# Editing a minibinder against MsrB

The target was peptide methionine sulfoxide reductase MsrB from Bacteroidota.

Target sequence: MKLYKQLLVLPAIAFSFIACMQANKSEKVITEAKSTMQEQPVLSLTDTSLKKVIKTDAEWKKVLTANEYSVLREKGTERPFQNEFNGNHKKGHYFCAACKLPLFSSEAKFESGTGWPSFYAPINKNRVKEVVDKSMGMVRGEIVCARCDGHLGHLFDDGPRPTGLRYCMNSAAMLFQESK

Starting binder sequence: MSAAAEEVRLLFEAVAVATDPEIDALVRRFAREHGYTLEEARRLVRYVRREVRYVRRTGQLRPGMP

Structure prediction before any mutation:
Amino acid sequence: MKLYKQLLVLPAIAFSFIACMQANKSEKVITEAKSTMQEQPVLSLTDTSLKKVIKTDAEWKKVLTANEYSVLREKGTERPFQNEFNGNHKKGHYFCAACKLPLFSSEAKFESGTGWPSFYAPINKNRVKEVVDKSMGMVRGEIVCARCDGHLGHLFDDGPRPTGLRYCMNSAAMLFQESK
Amino acid sequence: MSAAAEEVRLLFEAVAVATDPEIDALVRRFAREHGYTLEEARRLVRYVRREVRYVRRTGQLRPGMP
């Protein structure tokens, strides 16, 4: 019996297989480093404006790196452990890499052991949206940016107190700004 | 399917059939074959073993990838 095999078919397979194959050639990692050079400032932590950011796929491709686009727009999954923020223990805040909305605080970050950065809560519930994801014969809570609908990751109920939740995020979908 | 997702899927399959004595060899092989450090592979295998046990206990699928 291959129970494991039936339970591990990943939801992103049919949707992002082309982009995943291209992205993996990329070590191309240099592009990701250059994309973090700031063209636009992040939004204020206290900014309550949630005016939607709506762009076509072609418009997003012009402003996102290939790796950012693959995750934020094509719902790709980045490699565990070998991503920018899994091992980030600095104090600060995480922002949507696409629309710069503040999403998570380091104060809610915890070590999940999964190899992806994990948070037990967003800065505010209205900064993210949970979308039911039924792909691959399973039900997961997809987490998207509330402002631009970019894919961030998924939500699980195996997190620590106080929430019991684990927001499992792709580093490529976020920017980090260290607190003073 | 991304290459990262495929790597993790294959690891789930291997862990699901591995006995306890076989885990150390699986960690070393996975690290070598996929370019992880031994510590990274050990942590990933530990996470995957937890997920396999959860699925066996509950019958509920929850692949913990973002």

Nothing was measured in the laboratory: every structure and outcome here is a computed prediction.

## A4E/R9K/E13L

In the starting binder's first helix, A4 rested against target R79, R9 grazed target L8, and E13 met target Y4 through packing and a backbone hydrogen bond. The A4E/R9K/E13L variant was predicted to bind less strongly than the start, which remained the working design.

E4 reached target E78 as well as R79, but K9 and L13 made no lasting contact, and the binder shifted. Losing Y4, or placing an acid beside E78, may have been costly.

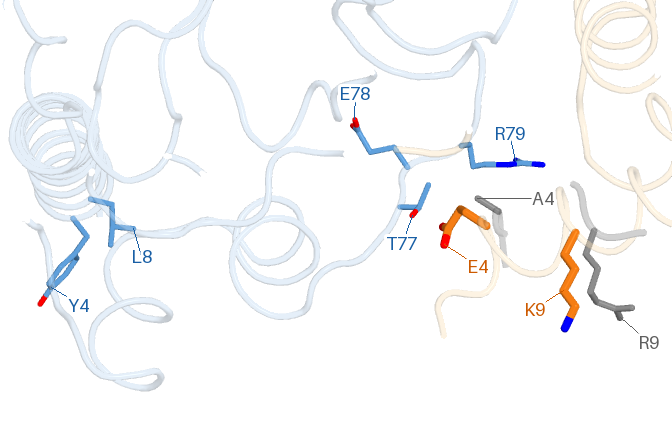
A4E and R9K near target Y4, L8, E78 and R79, with old side chains gray, new ones orange and target residues blue. Each close-up shows one of several predicted models, with close polar atoms joined by dashes; a bond that most other predictions lack is treated as absent in the text.

## V8W/F12Q/L44E

Binder V8 lightly touched target P80 and W116, F12 lay against target L8, and L44, in the third helix, covered target P80 and F81. The computed verdict on V8W/F12Q/L44E was greatly reduced binding.

The variant could not be placed reliably. A charge against the nonpolar P80 and F81 rings was one plausible cause, and crowding by tryptophan another.

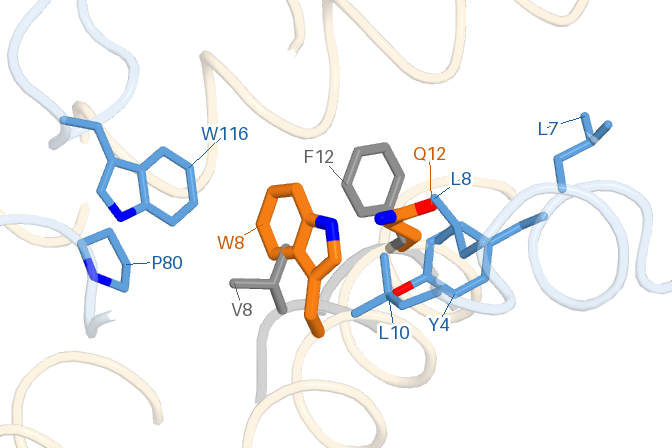
V8W and F12Q laid onto the earlier pose, near target L8, P80 and W116.

## S2T/F12H/E13P/M65V

Binder S2 brushed target T77, while F12 and E13 met target L8 and Y4. In the binder's tail, M65 leaned on target W116 and made a backbone hydrogen bond to R140. Predicted binding strength for the variant was lower than for the working design.

V65 touched target T77 and W116 without the R140 bond, T2 changed little, and H12 and P13 disengaged as the binder moved. Proline, which lacks a backbone amide hydrogen, may have disturbed the first helix.

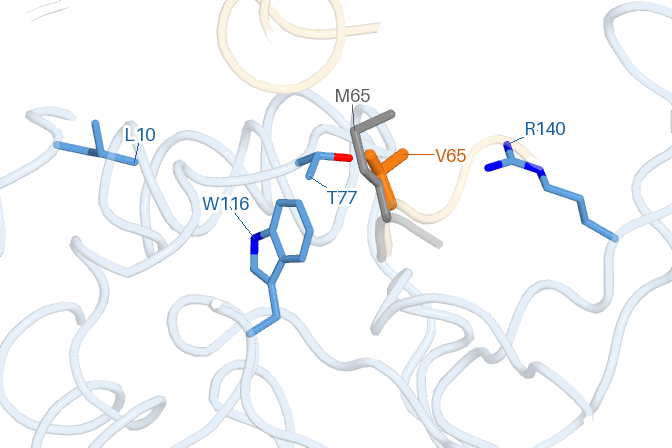
M65V with target T77, W116 and R140.

## A5R/L44V/Y47E

Binder A5 had no regular partner, whereas L44 sat on target P80 and F81, and Y47 on target T114. The variant was modelled as a much weaker binder than the working design.

No dependable binding arrangement emerged. Shortening L44 and exchanging an aromatic ring for a charge may have stripped the third helix of its packing surface.

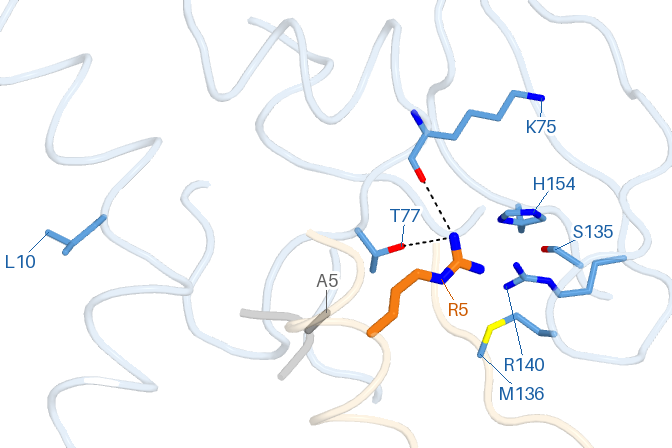
A5R with target T77, M136 and R140.

## E7V/R9K/L10V/Y36E

Binder E7 formed a salt bridge with target R79, and Y36 hydrogen-bonded to that arginine while lying across R79, P80 and Q82. Binder R9 and L10 only skimmed target L8 and Y4. With E7V/R9K/L10V/Y36E, affinity was expected to fall sharply.

The binder's position became uncertain, perhaps because two of the side chains holding target R79 were replaced at once.

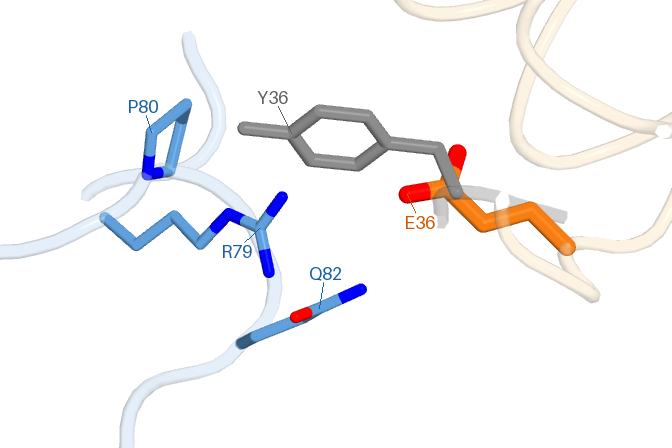
Y36E laid onto the earlier pose, beside target R79, P80 and Q82.

## G64E

Binder G64, in the tail, lay just within reach of target W116, F156, R166 and C168. In the prediction, G64E underperformed the working design by a wide margin.

Although glutamate might have paired with R166, no reliable complex resulted. This spot probably needed glycine's small size or its unusual backbone freedom.

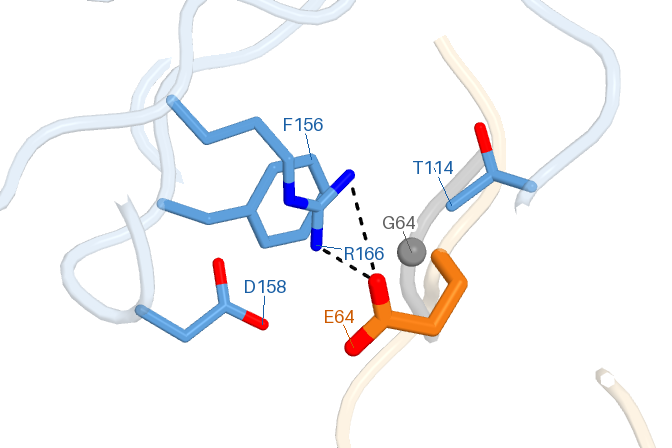
G64E with target T114, F156, D158 and R166.

## P63F

The binder's neighbouring P63 rested on target M138 and R140. The P63F variant was predicted to bind far more strongly, and it became the working design.

The binder shifted, and F63 packed against M138 alone, so the contacts did not readily explain the gain. A larger nonpolar side chain may have suited the methionine, or removing proline may have let the tail settle better.

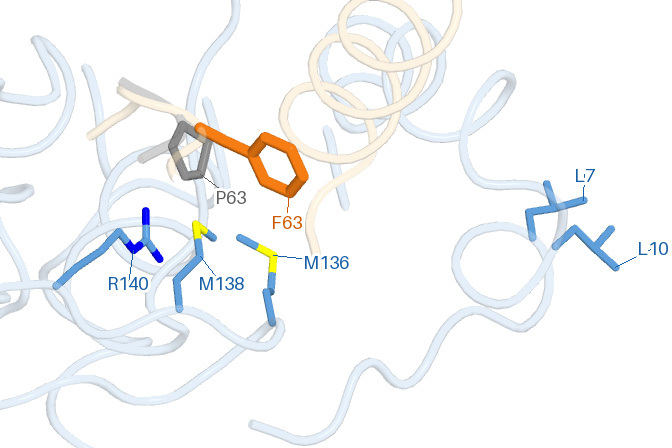
P63F with target M136, M138 and R140.

## Y36D

Binder Y36, in the loop before the third helix, still hydrogen-bonded to target R79 and covered R79, P80 and Q82. The modelled verdict on Y36D was much poorer binding.

D36 formed a salt bridge with R79 but gave up the packing, while binder E40 lost its hydrogen bond to target Q82 and binder R43 left target F81. A charge pair apparently could not replace the broad ring.

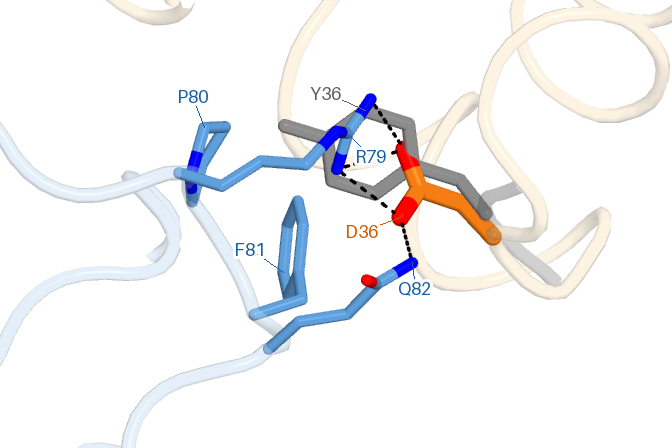
Y36D with target R79, P80, F81 and Q82, the old binder laid onto the new pose.

## A5E/H34E/F63L/M65V

Binder A5 grazed target T77, H34 made a backbone hydrogen bond to target R79, and F63 touched target M138. M65 lay on target T77 and W116, with a backbone bond to R140. Computed binding strength was lower than for the working design.

E34 and V65 kept those contacts. L63 added target M136 and a backbone bond to R140, E5 reached target G137, and V65 reached target F15. However, the binder shifted, and its S2 and A4 lost contacts with target T77, E78 and R79, which may have outweighed the additions.

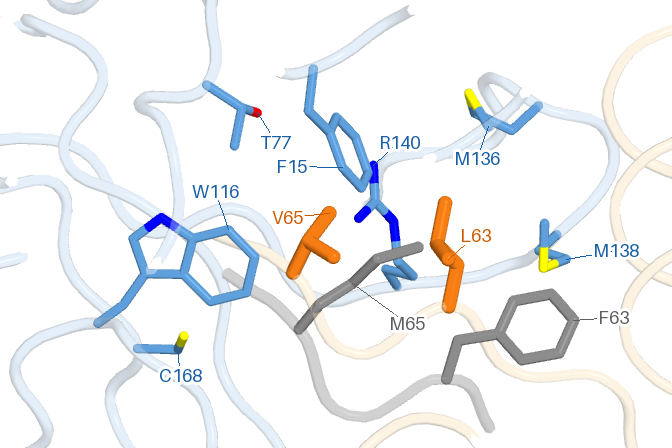
M65V and F63L with target T77, W116, M136, M138 and R140.

## Y36W/R43E/E51Y

Binder Y36 lay along target R79, P80 and Q82, R43 leaned on target F81, and E51 sat near the similarly charged target D158. The variant was predicted to be a far weaker binder than the working design.

It had no trustworthy placement. Any relief of repulsion at D158 may have been overwhelmed by a poor fit of the bulkier tryptophan or by the acid beside F81.

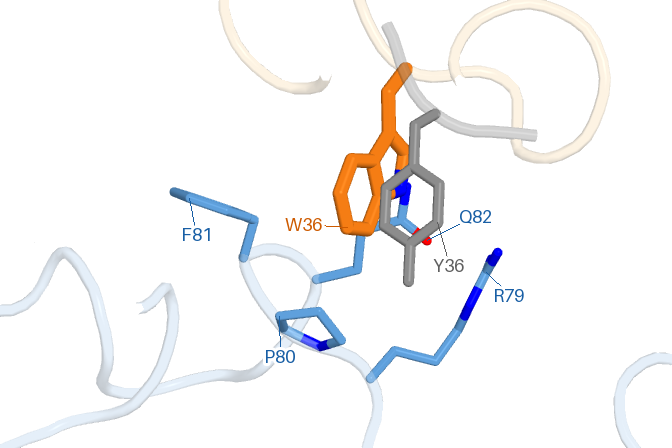
Y36W laid onto the earlier pose, beside target R79, P80, F81 and Q82.

## A4G/F63L/M65Y

Binder A4 touched target E78 and R79, F63 touched target M138, and M65 engaged target T77, W116 and R140. With A4G/F63L/M65Y, affinity was expected to rise, and all three edits entered the working design.

G4 formed a backbone-to-backbone hydrogen bond with target T77, and binder S2 packed there too. L63 kept M138 and gained a backbone bond to R140, while Y65 added packing against R140. Removing a methyl group may have let the first helix approach more closely, though no edit was tested alone.

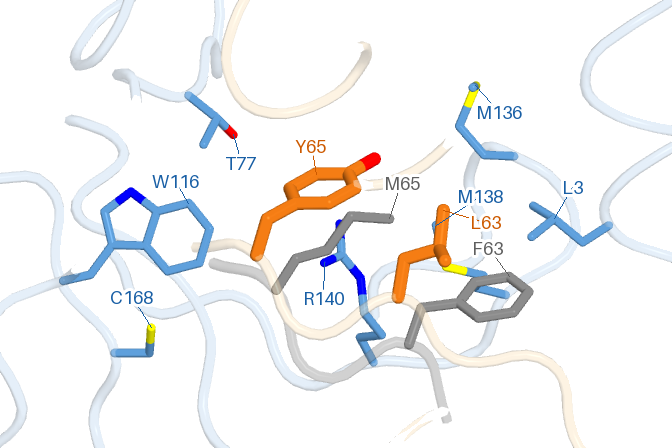
M65Y and F63L with target T77, W116, M138 and R140.

## A5E/R43Q/Q60K/Y65M

Binder A5 brushed target T77, R43 rested on target F81, Q60 had no regular partner, and Y65 lay against target T77, W116 and R140. This set of edits outperformed the working design in the prediction and was carried forward.

Q43 kept F81, E5 made only glancing contacts, and K60 stayed free. The restored M65 held T77 and W116, although it and L63 lost their R140 bonds. Elsewhere, binder A3 reached target R79, R9 hydrogen-bonded to the target M136 backbone, and Y47 exchanged target R166 for W116. The benefit may have come from these scattered adjustments.

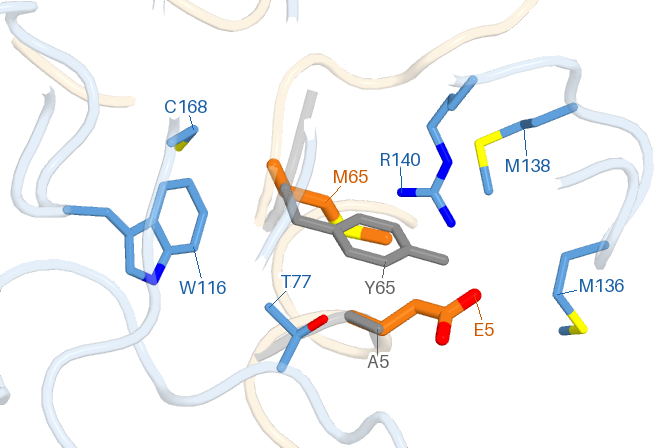
Y65M and A5E with target T77, W116, M136, M138 and R140.

## E5K/E7P/L61Q/R62H

Binder E5 touched the target only lightly, E7 paired with target R79, and L61 lay on target M138. R62 rested on target F156 and formed salt bridges with D157 and D158. The variant was predicted to bind far less strongly than the working design.

Q61 and H62 retained their packing partners, but the salt bridges from positions 7 and 62 vanished. The binder shifted, and its S2 left target G76 and T77. Lost charge pairing and a proline within the helix were both plausible causes.

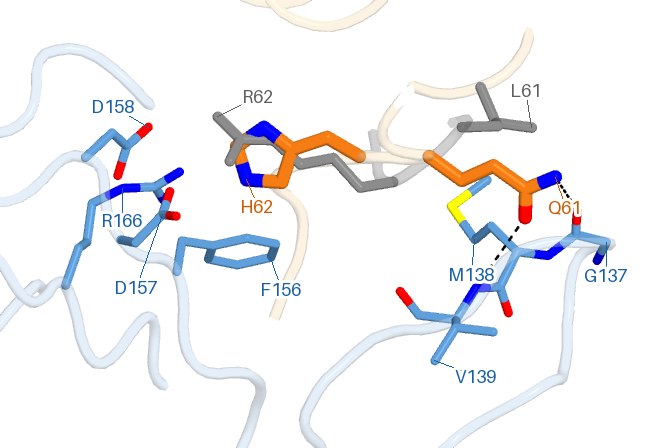
R62H and L61Q with target M138, F156, D157 and D158.

## G4T/G64F/M65F/P66L

Binder G4 and G64 made backbone hydrogen bonds to target T77 and R166, respectively. M65 covered target T77 and W116, and P66 nestled among target T77, W116, C168, M169 and N170. The computed verdict was a large loss of binding.

T4 still bonded to T77, but the tail relocated: F64 made a backbone bond to target R140, F65 met R140 and H154, and L66 touched only H154. The enlarged tail probably no longer fitted beside W116.

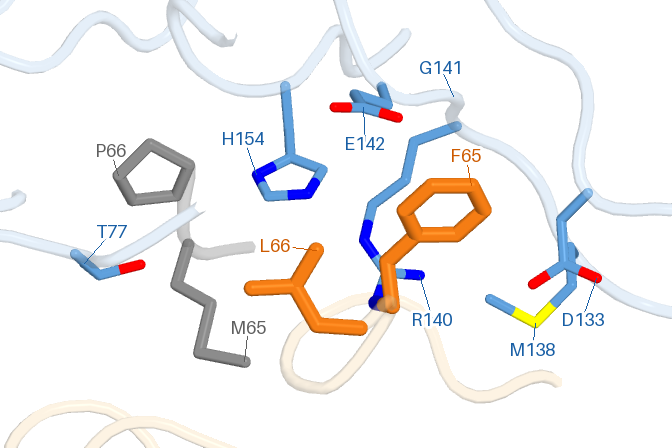
P66L and M65F with target T77, R140 and H154, the old binder laid onto the new pose.

## G35N/Y36Q/Q43H/L63Y

Binder G35 made a backbone hydrogen bond to target Q82, Y36 spanned target P80 to Q82, Q43 touched target F81, and L63 touched target M138. Predicted binding strength was far lower than for the working design.

No reliable arrangement was available to explain the drop. Removing the Y36 ring was a likely contributor, and replacing glycine may have strained the same loop.

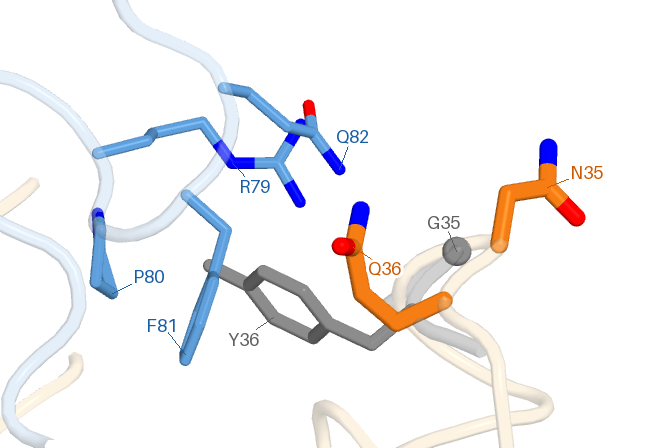
Y36Q and G35N laid onto the earlier pose, beside target R79, P80, F81 and Q82.

## The resulting design and what the target favored

The best design overall came from the A5E/R43Q/Q60K/Y65M variant and differed from the start by A4G/A5E/R43Q/Q60K/P63L. Its interface was modelled with confidence, and its predicted binding was far stronger than that of the start.

Final binder sequence: MSAGEEEVRLLFEAVAVATDPEIDALVRRFAREHGYTLEEARQLVRYVRREVRYVRRTGKLRLGMP

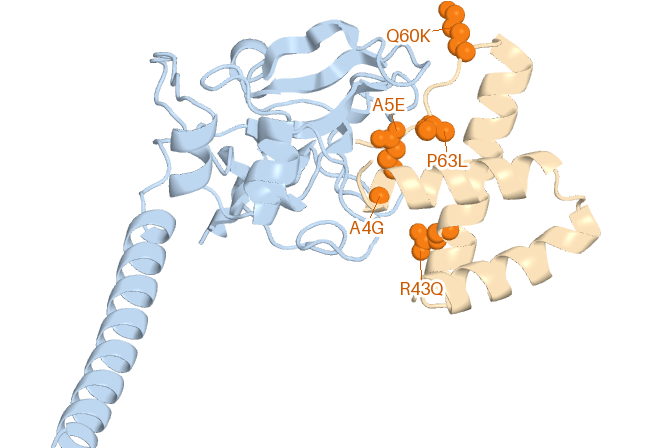
The whole final complex, with the target pale blue, the binder pale orange and side chains that differ from the start as orange spheres.

The predictions favored a compact binder tail, with glycine at 64 and with M65 and P66 against target T77 and W116. Tyrosine at 65 was also compatible with a gain. Beside target M138, the better designs carried nonpolar phenylalanine or leucine at 63 in place of proline, while binder R62 supplied a positive charge for target D157 and D158.

Along target T77 to Q82, they favored a binder with a small residue at 4, an acid at 7 facing R79, tyrosine at 36, and leucine at 44 over P80 and F81. Single edits supported the preferences at 36, 63 and 64; the others were inferred from contacts and combined edits.

The predictions argued against giving position 64 a large or charged side chain or trading Y36 for an acid. Less directly, they also disfavored shortening or charging L44, putting proline in the first helix, and removing the salt bridges of binder E7 and R62.